# Side-chain swaps in a minibinder against a Strongyloidea Myb-like DNA-binding domain protein

The starting design was a 94-residue helical minibinder that rested its third and fourth helices against a Myb-like DNA-binding domain protein from Strongyloidea.

Target sequence, possibly a single domain of the protein: MARVLNRTAQDVTTMAGKLKHMKQTFVEWTQTEQKQLEAALQQFPKGCEERWDKIAAAVPTKTKEQCQQRLKELVELVRRKKAGKT

Starting design: DEYLLRLFLRAVRGASARTAFSFAILTRDAFAALRRSGASSRLLRIVRRAFLTSYNVAMARASPSQSALKARAREVFFEFIAIEEEDDEESSNN

Predicted structure:
Amino acid sequence: MARVLNRTAQDVTTMAGKLKHMKQTFVEWTQTEQKQLEAALQQFPKGCEERWDKIAAAVPTKTKEQCQQRLKELVELVRRKKAGKT
Amino acid sequence: DEYLLRLFLRAVRGASARTAFSFAILTRDAFAALRRSGASSRLLRIVRRAFLTSYNVAMARASPSQSALKARAREVFFEFIAIEEEDDEESSNN
């Protein structure tokens, strides 16, 4: 009984991890798109008029909302790394 | 100011990838410190330009064997962007 429950719980955990990963990678960014975003962030700094419209134009395969979300995610990632992990 | 920026940019453009990366780190930290002390927008733009030039030289000059340097430099780039973005949260947060 315990062996079956442990195995079933492990399978569920593994599947949940796979679904989370698939969901997180649903909005995938290629190396080309990433480089385009980096260049756009340099060219259109904070305070630039129509900044996100201009950034989205520089990353034509992504929407303005996707570019904003990507920057938010990257900022959070680097702040976590700087803060350190247990 | 503008003259010192021009001298810095010339020095960076002649630098190795590793030296340019060191300049990127230095200018990132300088930007953060100046931002916290309330430096003018003009001074912050000067230091921002110095950072970006240093980053771009590091990325352009890194050899294929320096892939770790390039990865670290890209992380430093987004650390700089994160510093820049924090200002807006102060004015718009509840």
């Amino acid at each position: 009984m315990a062996r079956v429950l442990n195995r079933t719980a492990q399978d569920v955990t593994t599947m949940a991890g796979k679904l989370k990963h698939m969901k997180q990678t649903f909005v995938e960014w290629t190396q080309t798109e990433q480089k385009q975003l980096e260049a756009a962030l340099q060219q259109f700094p904070k305070g630039c008029e129509e900044r996100w419209d201009k950034i989205a134009a520089a990353v034509p395969t992504k929407t303005k909302e996707q570019c904003q979300q990507r920057l938010k995610e990257l900022v959070e990632l680097v702040r976590r790394k700087k803060a350190g992990k247990t | 100011d503008e003259y010192l920026l021009r001298l810095f940019l010339r020095a960076v453009r002649g630098a190795s990838a590793r030296t340019a990366f060191s300049f990127a780190i230095l200018t990132r930290d300088a930007f953060a410190a100046l931002r916290r002390s309330g430096a003018s927008s003009r001074l912050l733009r000067i230091v921002r330009r110095a950072f970006l030039t240093s980053y771009n030289v590091a990325m352009a000059r890194a050899s294929p064997s320096q892939s770790a340097l390039k990865a670290r430099a890209r992380e430093v780039f987004f650390e700089f962007i994160a510093i820049e973005e924090e200002d807006d949260e102060e004015s718009s947060n509840n």

On the binder's fourth helix, Phe77, Phe78, Ile81 and Ala82 covered a largely nonpolar target surface formed by Leu41, Leu71, Leu74 and Val75, together with Glu38 and Gln42. Around it, binder Arg74, Glu75, Glu85 and Asp87 formed salt bridges with target Glu38, Lys81, Arg51 and Lys46, respectively. From the third helix, Arg48, Leu52 and Asn56 converged on target Gln42.

All structures and binding effects here came from a structure prediction model and are presumably sensible estimates, but none was measured. Each mutant was made from, and compared with, the best design so far, called the incumbent. Swaps always refer to the binder.

## 1. F78S and E79L

Combining F78S with E79L gave a large predicted loss. On the fourth helix, Phe78 had lain against target Glu38, Leu71 and Leu74, and Glu79 against target Val78. The model could not place the mutant with confidence. Trading an aromatic ring for a small polar serine probably left the leucines uncovered, although the swaps were not tested separately.

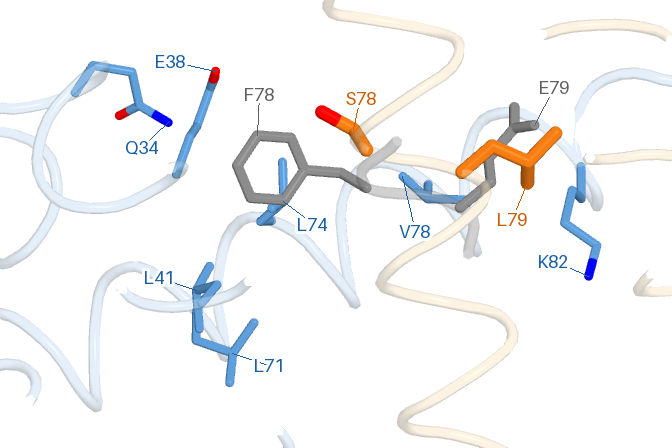
F78S and E79L near target Glu38, Leu71, Leu74 and Val78, with old side chains in gray, new ones in orange and target residues in blue. Here and below, any dashes link polar atoms that lie close in one sampled model; the text follows the consensus of the predictions, so the two can differ.

## 2. R48M

The R48M mutant was predicted to bind far more weakly. From the third helix, Arg48 had hydrogen-bonded to the backbone of target Leu41 and Gln42 and leaned on target Pro45. Without it, no reliable binding mode emerged. Methionine is also long and flexible, but its side chain cannot donate hydrogen bonds, which suggests that those bonds helped anchor the helix.

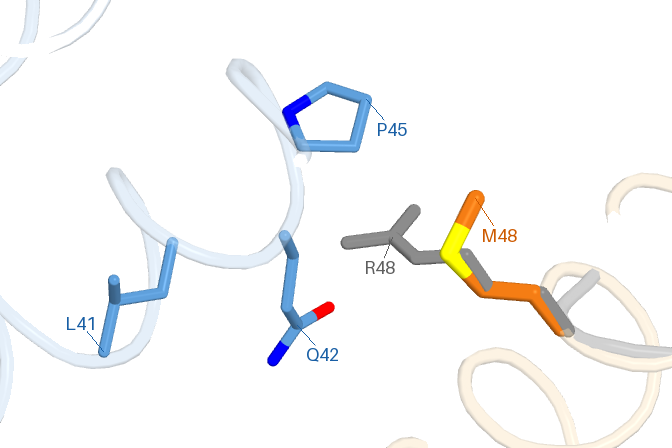
R48M laid onto the incumbent's pose, with target Leu41, Gln42 and Pro45.

## 3. F77M

For F77M, the predicted effect was strongly negative. Phe77, on the fourth helix, had sat against target Glu38, Leu41 and Gln42, and the mutant's placement was uncertain. Since methionine is nonpolar too, the site appeared to depend on the broad, rigid face of the ring as well as on hydrophobicity.

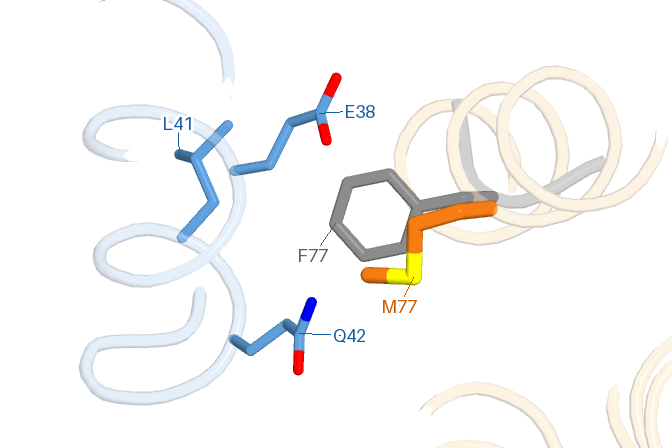
F77M beside target Glu38, Leu41 and Gln42.

## 4. E75L, I81F and E86A

With E75L, I81F and E86A, the design was much less likely to bind, by the model. Leu75 gave up the salt bridge to target Lys81, and Ala86, just past the fourth helix, lost a faint contact with target Arg79. Phe81 met target Leu41, whereas isoleucine had met Leu71.

Elsewhere, binder Glu84 gained contact with target Lys46, but binder Tyr55 lost its hydrogen bond to target Glu38, and binder Phe77 parted from target Leu41. The new ring may have crowded Phe77, though the lost charge pair could also have mattered.

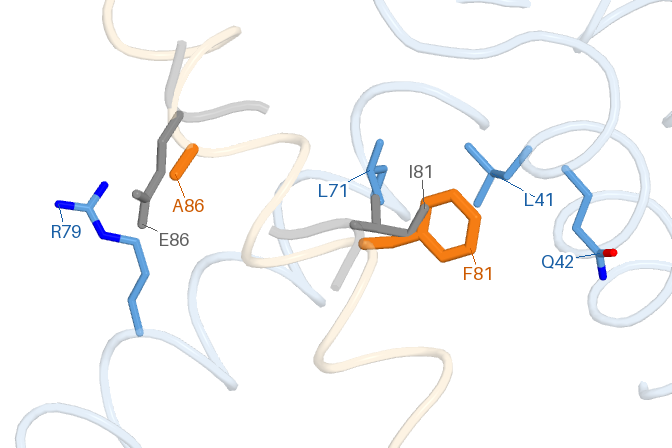
I81F and E86A with target Leu41, Gln42, Leu71 and Arg79.

## 5. L52F, I81V and E85L

The swaps L52F, I81V and E85L produced a predicted loss. Phe52 and Val81 kept their predecessors' partners, target Gln42 and Leu71. Leu85 touched target Val75, whereas glutamate had touched Leu71 and paired with target Arg51. The salt bridge from binder Asp87 to target Lys46 also disappeared. Nonpolar contact seemed a poor substitute for charge pairing at this end of the fourth helix, although no swap was isolated.

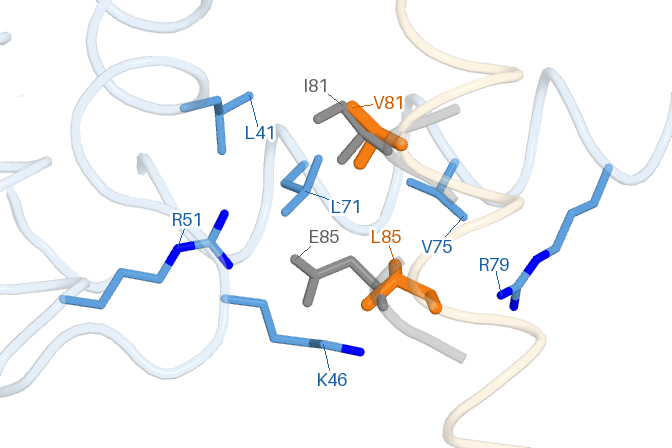
E85L and I81V among target Lys46, Arg51, Leu71 and Val75.

## 6. F78W

The F78W mutant was predicted to bind more tightly, and it became the incumbent. Like phenylalanine, Trp78 lay against target Glu38 and Leu74, but it reached target Leu41 in place of Leu71 and added a hydrogen bond to Glu38. The indole offers a wide nonpolar face and an NH donor, a combination that plausibly suits leucines bordered by a carboxylate.

Binder Ala82 also gained contact with target Val78. The predicted gain came even though binder Tyr55 lost its hydrogen bond to target Glu38, Glu75 its salt bridge to target Lys81, and Phe77 its contact with target Leu41.

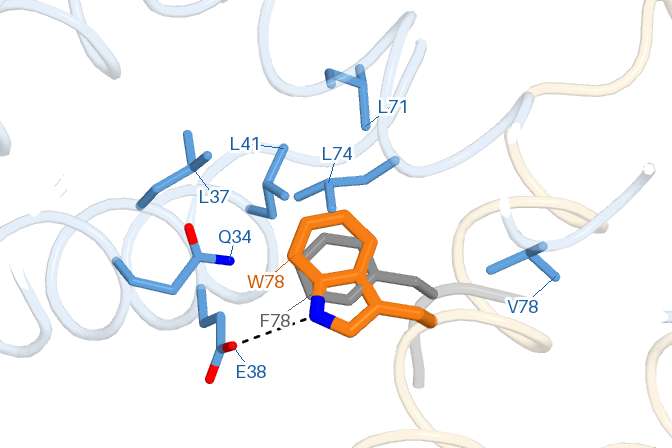
F78W with target Glu38, Leu41, Leu71 and Leu74.

## 7. E79D and I81L

Adding E79D and I81L to the Trp78 incumbent had a negative predicted effect. The shorter Asp79 exchanged contact with target Val78 for a salt bridge to target Lys82. Leu81 settled against target Leu41, where isoleucine had only grazed Leu41, Leu71 and Val75. These contacts did not explain the result, although aspartate's low helix propensity may have contributed.

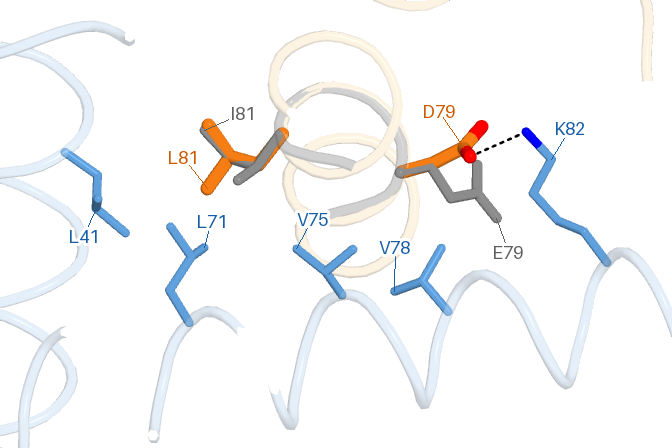
E79D and I81L near target Leu41, Leu71, Val78 and Lys82.

## 8. L52S, F77Y and E85V

A large predicted loss followed from L52S, F77Y and E85V. The model found no dependable arrangement for the complex. In the incumbent, Leu52 and Phe77 both touched target Gln42, while Glu85 paired with target Arg51, rested on Leu71 and shared a backbone hydrogen bond with target Lys46. Serine removed nonpolar bulk, tyrosine added a hydroxyl to an interface ring, and valine removed a charge while suiting a helix less well. Any of these could have been responsible.

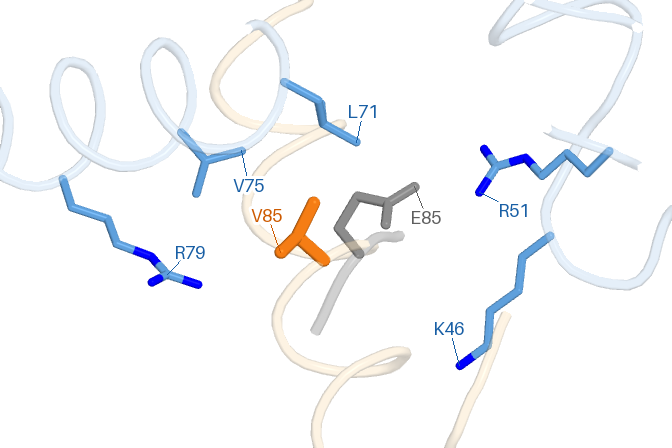
E85V with target Lys46, Arg51, Leu71 and Val75.

## 9. R35E, R48H and L52K

The mutant carrying R35E, R48H and L52K was, by the model, far less likely to bind. On the second helix, R35E removed a positive charge from beside target Lys46, but the glutamate found no lasting partner. Lys52 still touched target Gln42. His48 stayed on target Pro45 but lacked arginine's hydrogen bonds to the target backbone, a likely cost given the result of R48M.

Binder Trp78 and Glu84 picked up contacts with target Leu71 and Lys46, respectively, while binder Ala82 left target Val78 and binder Glu86 lost a backbone hydrogen bond with Lys46.

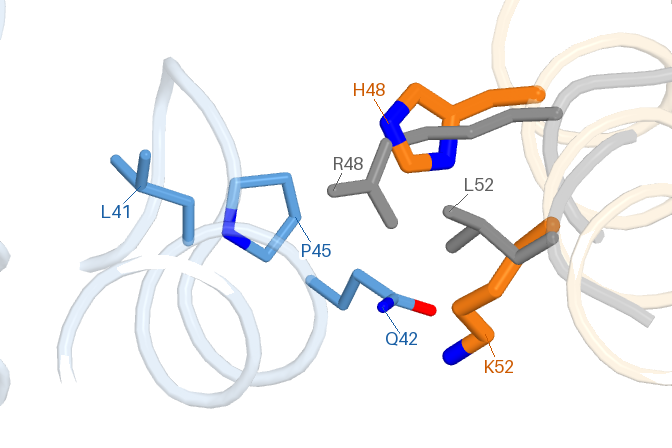
R48H and L52K beside target Leu41, Gln42 and Pro45.

## 10. R35E, L52T and E84W

Together, R35E, L52T and E84W were predicted to weaken binding greatly. The mutant could not be positioned reliably, so only the old contacts offered clues. Arg35 had been near target Lys46, Leu52 had covered target Gln42, and Glu84, on the fourth helix, had just brushed target Pro45 and Lys46. Threonine may have been too short, or tryptophan too bulky beside the target's loop, but the charge reversal could not be excluded.

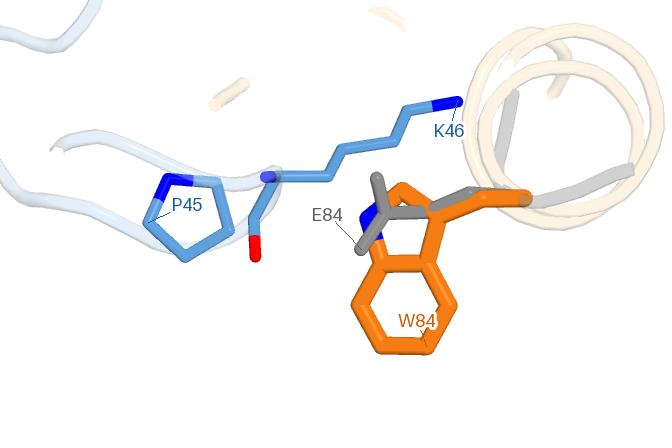
E84W next to target Pro45 and Lys46.

## 11. S22R and D87P

The pair S22R and D87P gave a predicted gain, and both swaps were carried forward. Position 22, on the second helix, had no persistent target contact before or after. Position 87, in the loop following the fourth helix, only skimmed target Lys46 with either side chain. Proline may have restrained that loop, but the contacts offered no explanation.

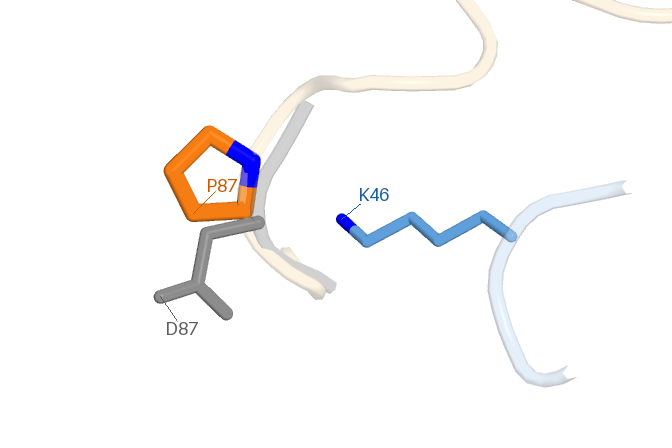
D87P near target Lys46.

## 12. R48K, L52W and R74A

The predicted effect of R48K, L52W and R74A was strongly negative. Lys48 kept the positive charge, yet it lost the hydrogen bonds to the backbone of target Leu41 and Gln42 and scarcely reached Pro45. Ala74 gave up the salt bridge to target Glu38. Trp52 still lay on target Gln42, but binder Phe77 no longer did. Although the causes were entangled, the contacts suggested that lysine could not reproduce the hydrogen-bonding geometry of arginine's guanidinium group.

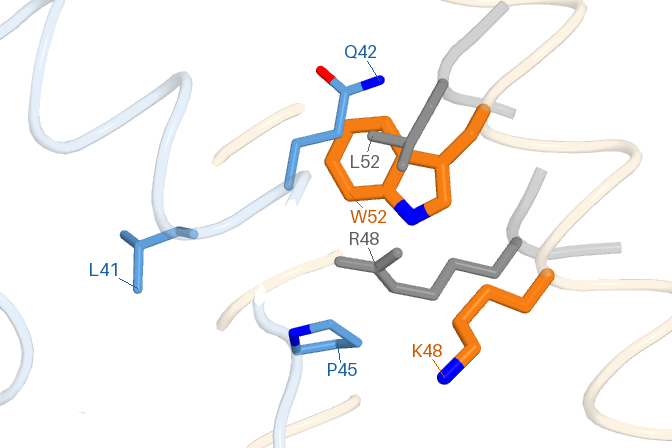
R48K and L52W with target Leu41, Gln42 and Pro45.

## 13. A11R and S41R

Introducing A11R and S41R left predicted binding about the same, and the incumbent was retained. These positions, on the first and third helices, made no lasting contact with the target in either form, so the added charges presumably had little to act on.

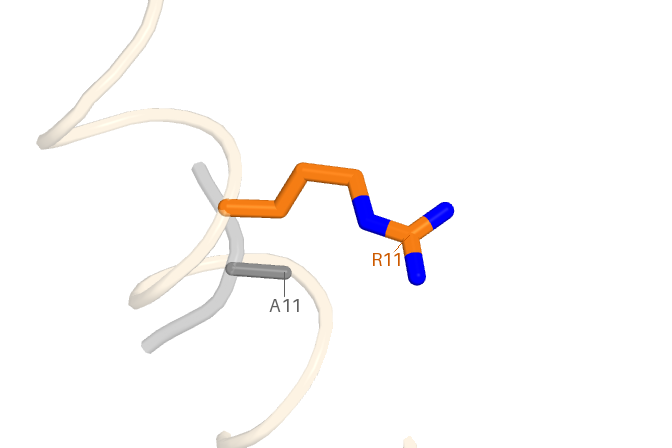
A11R, with no target residue close enough to be drawn.

## 14. F77R, E79L and A82E

With F77R, E79L and A82E, the binder was predicted to bind much more weakly. No trustworthy pose was obtained. Along the fourth helix, Phe77 had rested on target Glu38 and Gln42, and Glu79 and Ala82 on target Val78, with Ala82 also sharing a backbone hydrogen bond with target Arg79. Charged groups are costly to bury, so arginine and glutamate probably fitted poorly here. The earlier F77M result suggested that removing the ring might have sufficed.

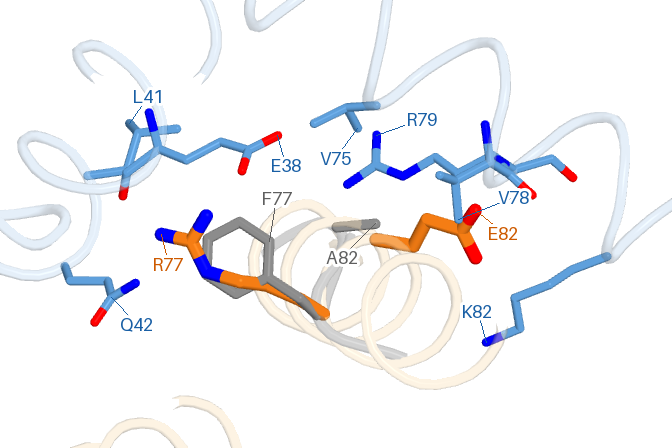
A82E and F77R laid onto the incumbent's pose, with target Glu38, Gln42, Val75, Val78 and Arg79.

## 15. D1S, S41R and R61K

The swaps D1S, S41R and R61K made the design more likely to bind, by the model, and this mutant became the incumbent. Neither the binder's N-terminal residue nor positions 41 and 61 on its third helix engaged the target steadily, before or after. The contacts therefore left the gain unexplained. S41R had already appeared in a neutral mutant, and no single swap could be credited.

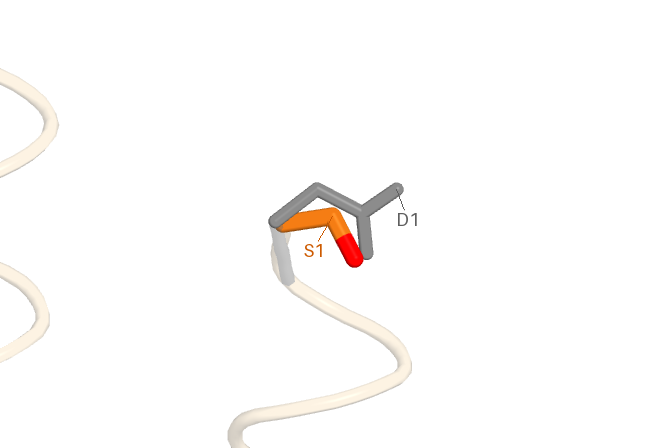
D1S, with no target residue near enough to show.

## 16. E85P

On its own, E85P caused a large predicted loss. Glu85 had formed a salt bridge with target Arg51 and a backbone hydrogen bond with target Lys46, while lying along Leu71 and Val75. With proline, the model no longer settled on a convincing complex. Proline lacks both the carboxylate and a backbone NH, so it may have broken the charge pair and distorted the end of the fourth helix at once.

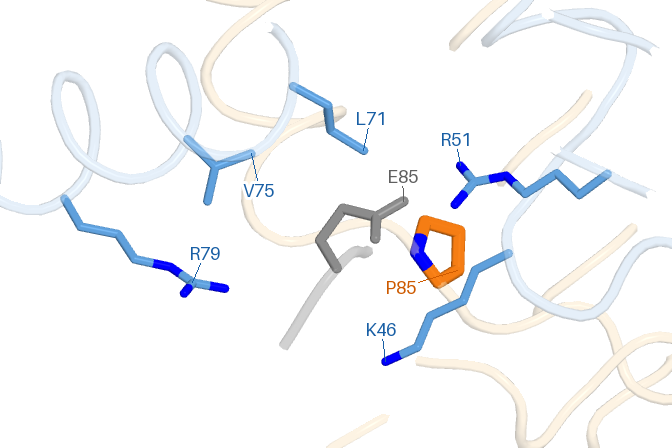
E85P laid onto the incumbent's pose, with target Lys46, Arg51, Leu71 and Val75.

## 17. F23L and I46M

For F23L and I46M, the predicted effect was roughly neutral, and neither swap was kept. Both exchanged one nonpolar side chain for another, on the second and third helices respectively, and neither old nor new residues held a contact with the target.

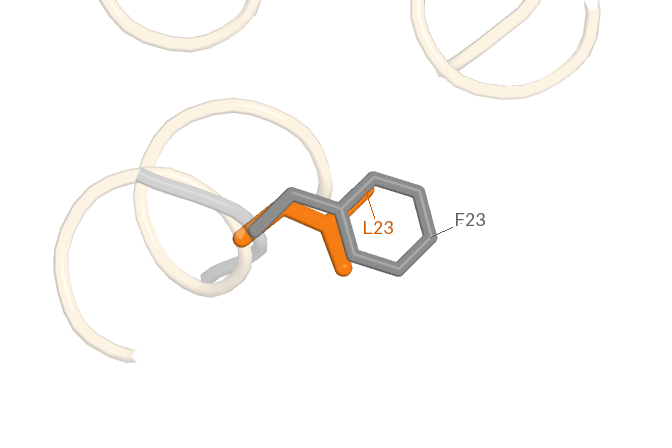
F23L, with no target residue within drawing distance.

## The final design and what the target favored

The best design was mutant 15, which carried D1S, S22R, S41R, R61K, F78W and D87P. It showed a large predicted gain over the start, and its interface was modelled with confidence.

Final design: SEYLLRLFLRAVRGASARTAFRFAILTRDAFAALRRSGASRRLLRIVRRAFLTSYNVAMAKASPSQSALKARAREVFWEFIAIEEEPDEESSNN

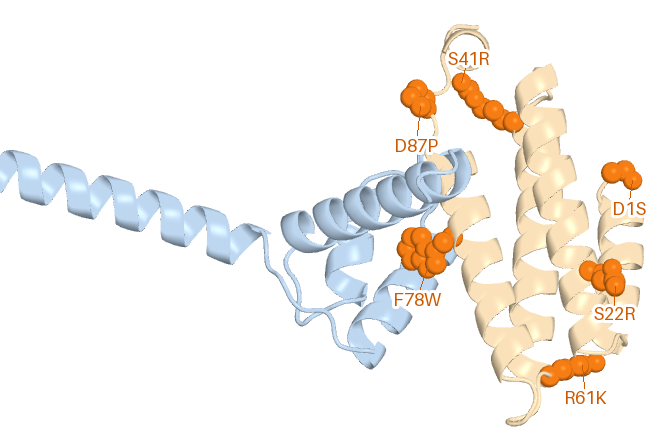
The final complex, with the target in pale blue, the binder in pale orange and side chains that differ from the start as orange spheres.

The predictions favored an aromatic center on the binder's fourth helix. Phe77 covered target Glu38 and Gln42, while Trp78 covered target Leu41 and Leu74 and hydrogen-bonded to Glu38. F78W was the only individually isolated gain, as the other retained swaps came in groups and made little or no target contact. Nearby, the small Ala82 fitted against target Val75 and Val78.

Around this center, the predictions favored specific polar partners, chiefly arginine at position 48 for the backbone of target Leu41 and Gln42, and glutamate at position 85 for target Arg51. Binder Leu52 and Asn56 met target Gln42, binder Arg74 and Glu75 paired with target Glu38 and Lys81, and binder Glu86 shared a backbone hydrogen bond with target Lys46, though none of these was tested alone.

By the model, the clearest changes to avoid were giving up Arg48 or the Phe77 ring and placing proline at position 85. Combined swaps also argued, less directly, against a small polar residue at position 78, a charge at 82 and a nonpolar side chain at 85.